Changes to a minibinder against Desulfovibrionaceae acylphosphatase

Target, acylphosphatase from Desulfovibrionaceae: MLSYTCVVEGKVTGGNFQSWVQSTAQLLGLKGWVRNVADRKAEILLQGDAAKFTAFREHLLAEAPIVDRGEITCNTIEYDKVFDVFEIRG

Starting minibinder: HNQSEDYREFLKGIKGDKGLSPGQKRYLLRFFRRFERIIEREYRRLRRQGKIREAEQIKRQFEEWKREFIKKYPSLKKPILQ

In silico complex, binder last:
């Protein structure tokens, strides 16, 4: 099964970034998770239809609440686990 | 009921929803407008490439999403408002 990953650079802590990501994924019916891996780096895993992922990516690039935003890079990956919710993992 | 009519009435309901702040209304309406625009763009791209089955699948996925979203919105509204 194809999944999508996005790596987000910028200040992703101290604000509402993770809740914004979760809300946006939930509106689109995408599953997976988001986690902050450092003060300036977050990882997002997404599972769902390609058109929904495209909408997520464009919304992320246009609207995400990231202070001092760096690069946002997304890729298609294979992932063994299937998720049925979108969760915040830390 | 016609699902396209239900979806359009849902969007009109957001504009008049006194339980939403102006910022929440703008977020939701910009989100829906962007999603609609992306679906239309991808549909047209696939048609131009001769990928008719894939184009129709994009339309079906969007119609399914509209149906499911309207059904689940009361539950989703709570997290968006927090």
């Amino acid at each position: 099964m194809l999944s999508y990953t996005c790596v987000v650079e910028g200040k992703v802590t101290g604000g509402n970034f993770q809740s914004w990501v979760q809300s946006t994924a939930q509106l689109l019916g995408l599953k997976g998770w988001v986690r902050n891996v450092a003060d300036r780096k977050a990882e997002i895993l997404l599972q769902g239809d390609a058109a929904k992922f495209t909408a997520f990516r464009e919304h992320l690039l246009a609207e995400a609440p990231i202070v001092d935003r760096g690069e946002i890079t997304c890729n298609t990956i294979e992932y063994d686990k299937v998720f049925d919710v979108f969760e915040i993992r830390g | 009921h016609n699902q396209s009519e239900d979806y359009r009435e849902f969007l009109k309901g957001i504009k008049g929803d006194k339980g939403l702040s102006p910022g929440q209304k703008r977020y939701l309406l910009r989100f829906f407008r962007r999603f609609e625009r992306i679906i239309e763009r991808e549909y047209r791209r696939l048609r131009r490439q001769g990928k008719i089955r894939e184009a129709e699948q994009i339309k079906r996925q969007f119609e399914e999403w509209k149906r499911e979203f309207i059904k689940k919105y009361p539950s989703l509204k709570k997290p968006i408002l927090q």

Nothing was measured at the bench; all structures and effects on binding are computed predictions.

1. F35V, in the binder's second helix, was expected to reduce affinity relative to the starting design. F35 had rested against target L28, K52 and A55, whereas valine only grazed L28 and A55. The smaller side chain probably left this patch underfilled, and a new contact between binder I80 and target Q26 did not compensate.

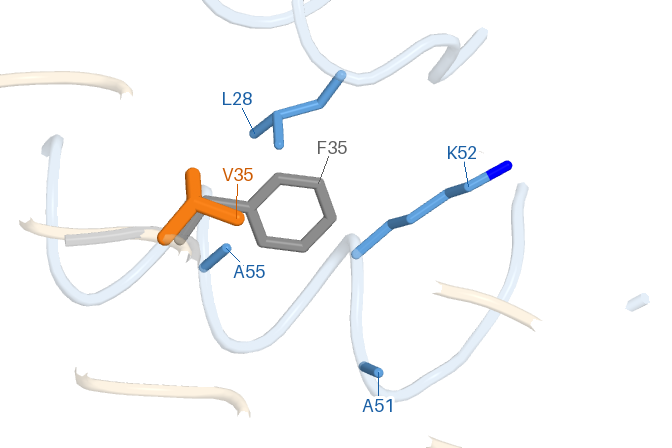
F35V beside target L28, A51, K52 and A55, with the old side chain gray, the new one orange and target residues blue. Here and below, any dashes link polar atoms that lie close in one sampled model; only those that persist from model to model count as bonds in the text.

2. With F31S/I38R/Q61K/I80N, predicted binding was far weaker, and the binder could not be placed reliably. F31 had covered target L27, L28 and H59, I38 had met T54, A55 and E58, and I80 had touched L27, while Q61 only brushed D49. Making three hydrophobic contact residues polar probably did the damage, though no single change can be blamed.

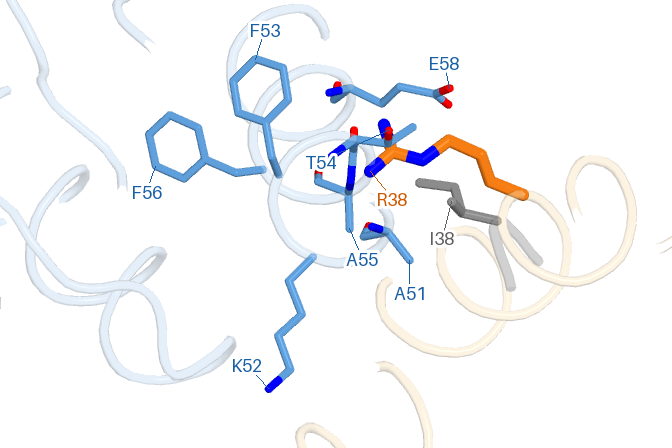
I38R, superimposed on the earlier design's pose, near target A51, K52, F53, T54, A55, F56 and E58.

3. The I38Y variant was expected to be a weaker binder. Isoleucine in the second helix had fitted against target T54, A55 and E58; with tyrosine, the bound arrangement became uncertain. The ring may be too bulky for a spot so close to the target's helix.

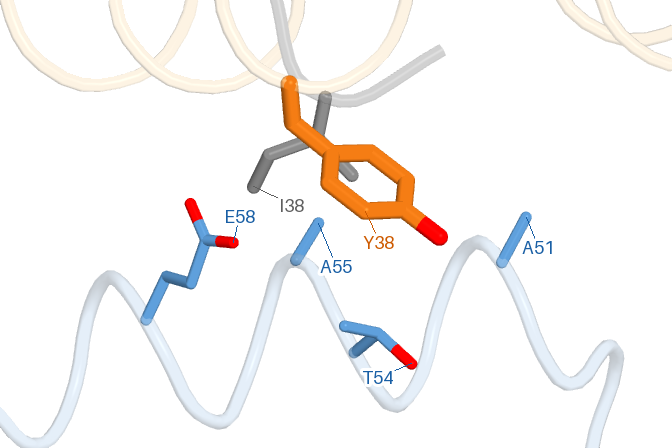
I38Y with target A51, T54, A55 and E58.

4. After L11R/Q61E/W65F/Y73F, the modelled interface deteriorated, leaving no dependable binding geometry. Binder L11 and Y73 had lacked lasting target contacts, and Q61 scarcely reached target D49. W65, in the third helix, had lain against target L28 and K52 and hydrogen-bonded to the L27 backbone. Phenylalanine lacks the indole NH needed for that bond, one plausible cause among the four changes.

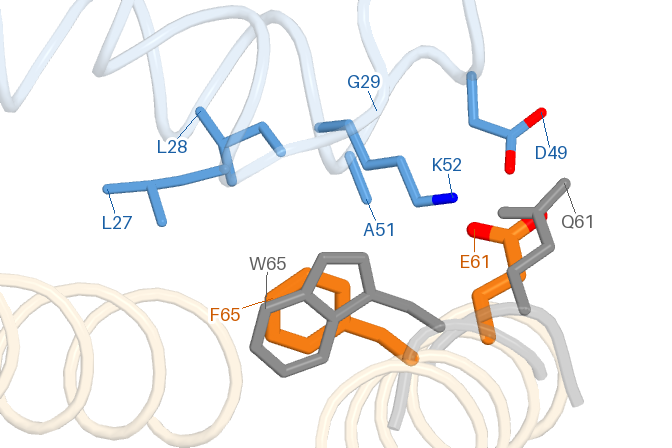
W65F and Q61E with target L27, L28, G29, D49, A51 and K52.

5. Q61E alone was expected to enhance affinity, and this variant became the best design so far. The glutamate, in the third helix, made fuller contact with target D49 than glutamine had. It also brought two negative charges together, which is normally unfavorable, so the contacts do not readily explain the gain.

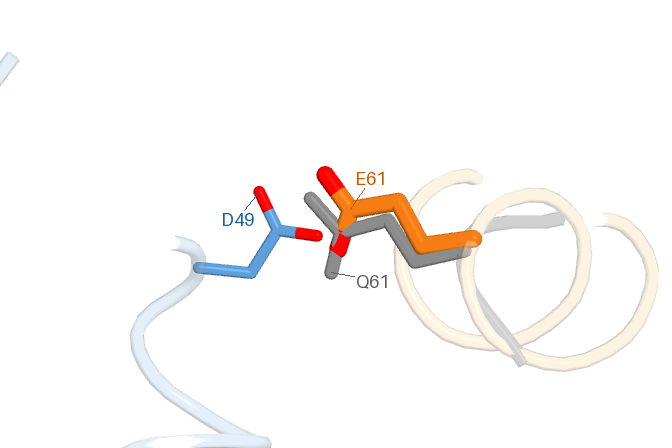
Q61E beside target D49.

6. I38V/I39T/E61A/W65F made predicted binding far weaker than that of the Q61E design, and no clear docking emerged. The changes shortened the side chains facing target T54, A55 and E58 (position 38) and D49 (position 61), put a hydroxyl near A51 (position 39), and removed the hydrogen-bond donor of binder W65. Several losses may have added up.

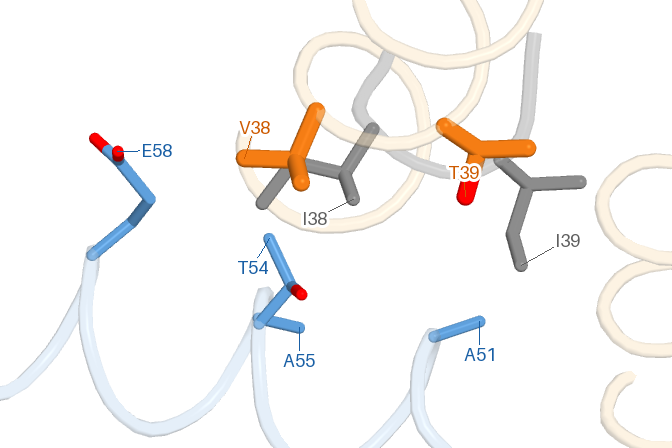
I38V and I39T with target A51, T54, A55 and E58.

7. The Y27R/R30P/R41E/E61R variant was expected to be a far weaker binder, and its position on the target was unresolved. Binder Y27 had contacted target W20, T24, L27 and H59, R30 and R41 had formed salt bridges with target E63 and E58, respectively, and E61 had touched D49. Proline probably disturbed the second helix, and E41 could repel target E58, but these effects were not separated.

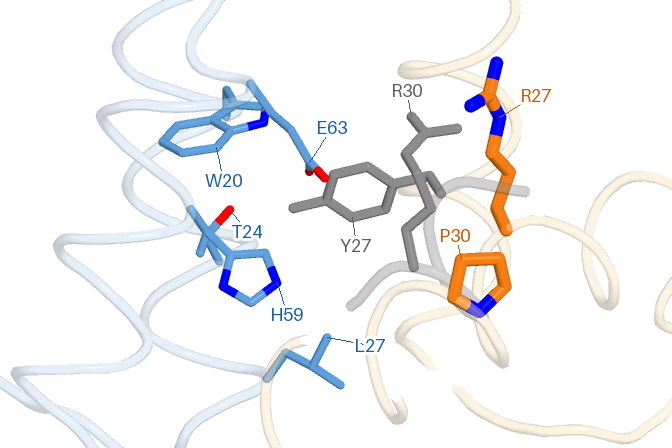
Y27R and R30P with target W20, T24, L27, H59 and E63.

8. With Q3N, predicted binding was stronger, and the change joined Q61E in the best design so far. Neither glutamine nor the shorter asparagine made a lasting target contact from this site at the start of the first helix, so the contacts offer no explanation.

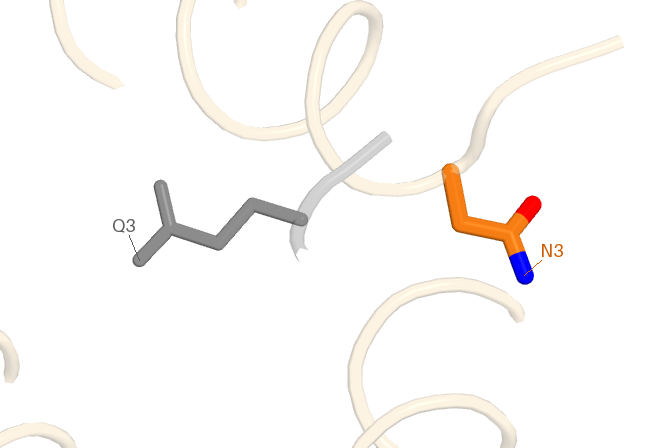
Q3N, with the old binder superimposed on the new pose and no target residue near enough to draw.

9. Y7F was expected to reduce affinity. Neither ring engaged the target consistently from the first helix. The lost hydroxyl might have mattered within the binder itself, but the interface gave no clear reason.

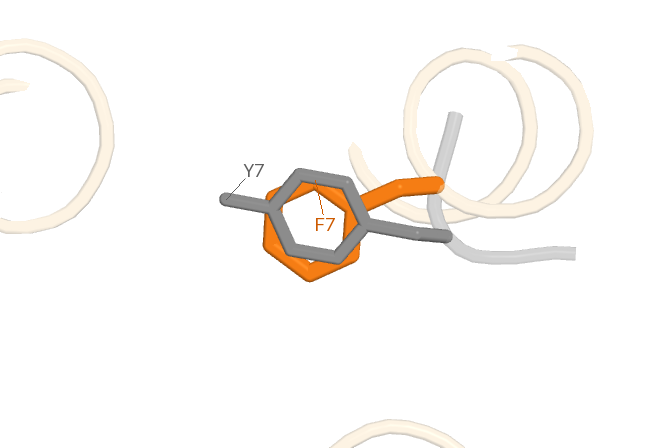
Y7F, with no target residue close enough to show.

10. With I58F, in the binder's third helix, the modelled interface deteriorated sharply. Phenylalanine pressed against target A51, which isoleucine had only skimmed. Elsewhere, however, binder Y27 lost its packing against target W20 and H59, and binder R34 lost its hydrogen bond to H59. The larger ring may have shifted the binder, buying one local contact at the expense of distant ones.

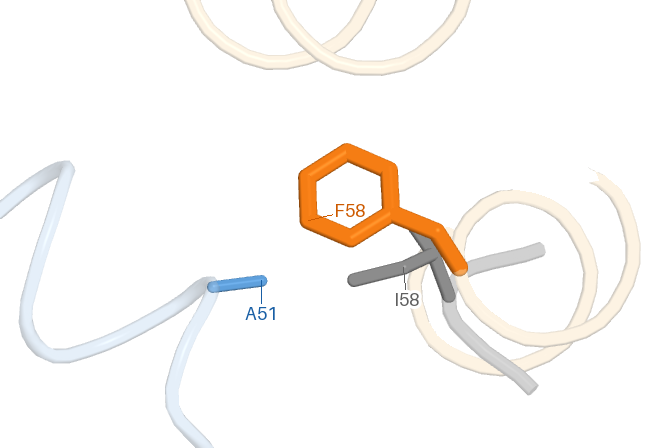
I58F beside target A51.

11. P79L left predicted binding essentially unchanged and was not kept. A backbone hydrogen bond from binder P79 to target S23 gave way to a glancing contact between leucine and target Q26. That bond, late in the third helix, apparently contributed little.

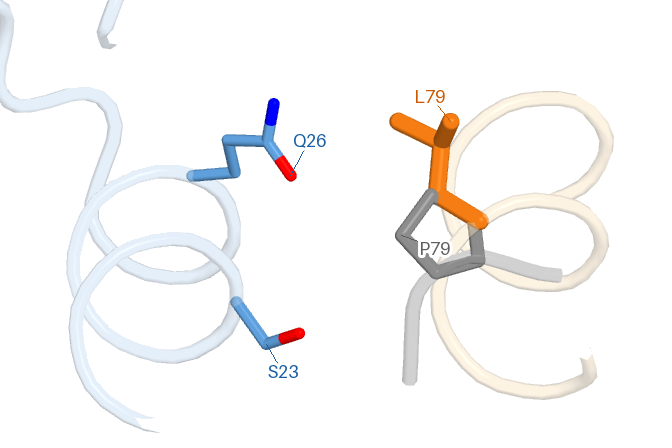
P79L with target S23 and Q26.

12. F31Y/I39M/W65Y/Q82Y was expected to reduce affinity greatly, and yielded no trustworthy complex. Binder I39 had hardly reached target A51, and Q82 had no regular partner, so suspicion falls on the other two changes, though neither was isolated. F31Y added a hydroxyl where the ring had met target L27, L28 and H59, and burying an unpaired hydroxyl is costly. W65Y removed the indole that had bonded to the target's L27 backbone.

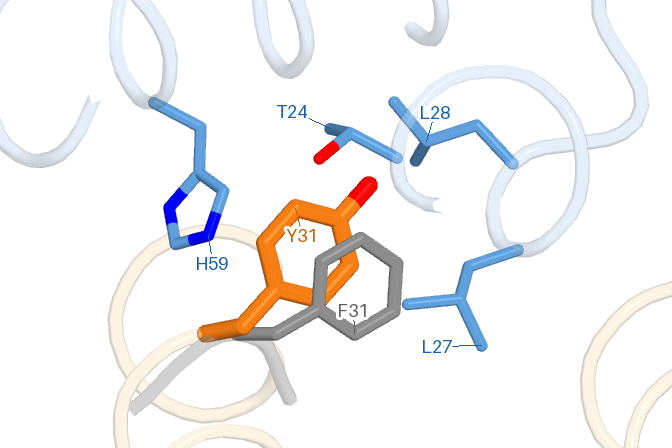
F31Y, superimposed on the earlier design's pose, with target T24, L27, L28 and H59.

13. L28A, in the binder's second helix, gave weaker predicted binding. The leucine had leaned on target L27, and alanine appeared too short to do so. Binder Y27 also lost its contact with target W20 and its hydrogen bond to T24. New contacts from binder Y27 to target E63 and from binder L76 to target L27 did not make up the difference.

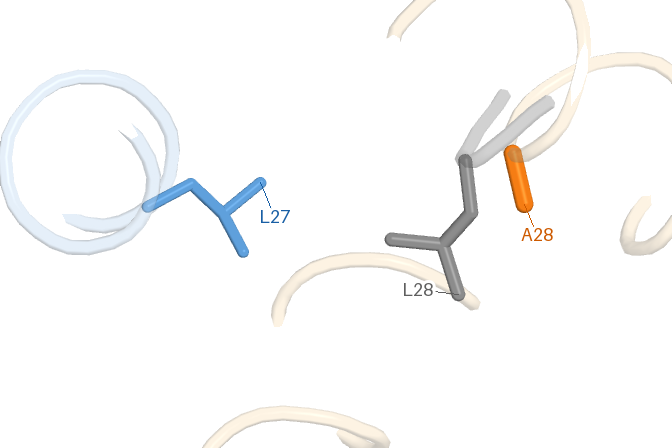
Binder L28A beside target L27.

14. The Y27L variant was expected to be a much weaker binder. The second-helix tyrosine had lain against target W20 and H59 and hydrogen-bonded to T24 and H59, while leucine kept no persistent contact. Hydrophobicity alone seemed insufficient here, perhaps because leucine lacks the reach, flat ring and hydroxyl of tyrosine.

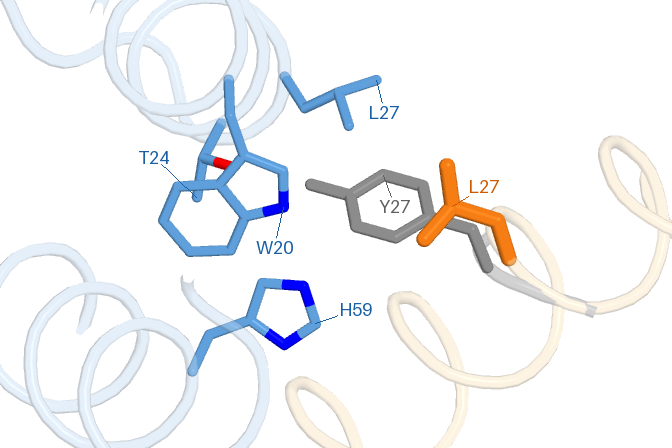
Y27L with target W20, T24, L27 and H59.

15. With Y7F/F35Y/F69V/K72I, the modelled interface deteriorated. The first helix now engaged the target: binder F7 met N16, S19, W20 and P65, while N3 and F10 reached E63 and S23. However, binder Y35 and W65 lacked the earlier contacts with target K52, V69 only grazed L27, and E61 and I80 lost their packing against D49 and L27. K72I removed a positive charge near target K31 but supplied no stable contact. The gains apparently did not repay the loosening of the original site.

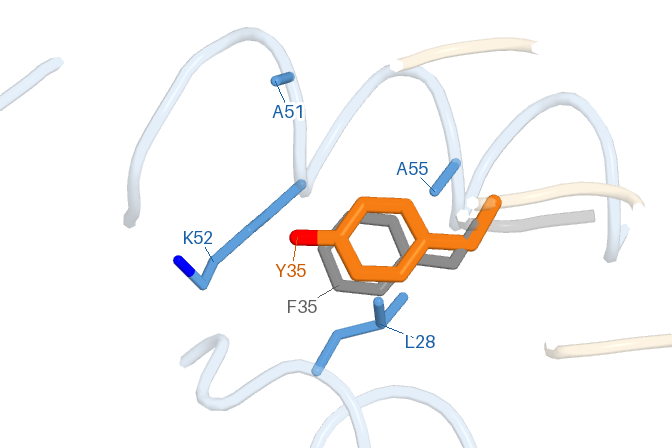
F35Y with target L28, A51, K52 and A55.

16. With Y7F/K15R/I58F/K72R, the modelled interface improved, and all four changes entered the best design so far. Binder K72 had sat near the like-charged target K31, whereas R72 hydrogen-bonded to the backbone of target Q26 and L27. F58 spread across target A50, A51 and T54. Binder I39 and E42 gained contacts with A51 and T54, and E61 bonded to the A51 backbone, although Y27 lost its packing against W20 and H59 and its bond to T24. F7 and R15 had no steady target partners. Since Y7F and I58F had each been unfavorable alone, their effects probably depended on context. R72 may have anchored the third helix so that F58 could settle, but no variant isolated it.

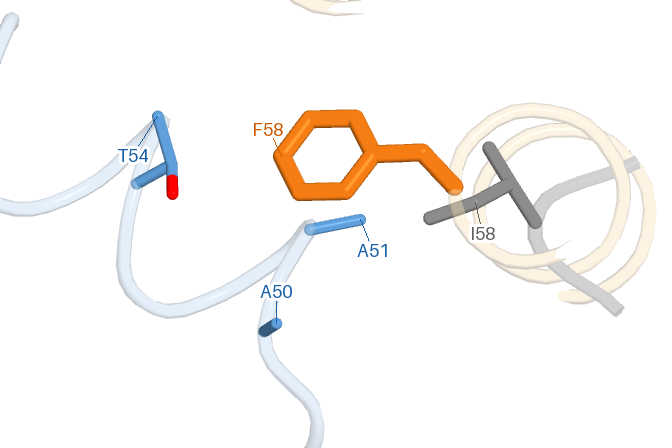
I58F with target A50, A51 and T54.

17. I38N made predicted binding far weaker and was not kept. Isoleucine had again been seated against target T54, A55 and E58, and with asparagine no convincing placement remained. The two residues are similar in size, which suggests that this site needs a nonpolar surface as well as a suitable volume.

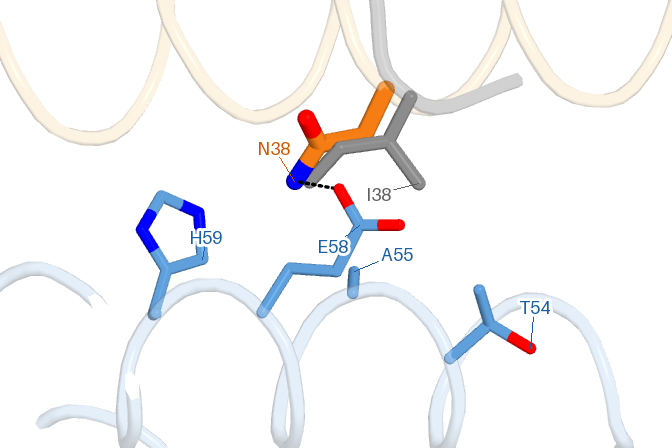
I38N with target T54, A55, E58 and H59.

The best design overall was variant 16, which carried Q3N/Y7F/K15R/I58F/Q61E/K72R and was expected to be a far stronger binder than the starting design.

Final sequence: HNNSEDFREFLKGIRGDKGLSPGQKRYLLRFFRRFERIIEREYRRLRRQGKIREAEQFKREFEEWKREFIKRYPSLKKPILQ

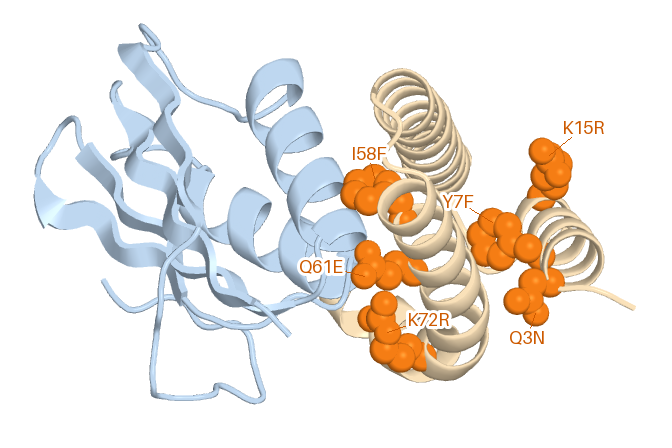
The final complex, with the target pale blue, the binder pale orange and side chains that differ from the start as orange spheres.

Against this target, the predictions favor two helices that lay hydrophobic side chains over target L27 and L28 and the neighboring A51, T54 and A55. Binder F31, F35, W65 and F69 supply aromatic surface, supported by binder L28 and I80. Position 38 is best served by a branched, nonpolar isoleucine, and position 27 by tyrosine rather than leucine. Around this core, the favored design pairs binder R30 and R34 with target E63, and R41 with target E58. It also hydrogen-bonds to the target's backbone through E61, W65 and R72. Phenylalanine at binder position 58 was favored only alongside other changes.

The predictions argue against shrinking binder L28 or F35, and against a polar or bulky residue at position 38. More tentatively, because these changes came only in groups, they disfavor replacing F31 or W65, putting proline in the second helix, reversing the charge of R41, and trading core packing for first-helix contacts.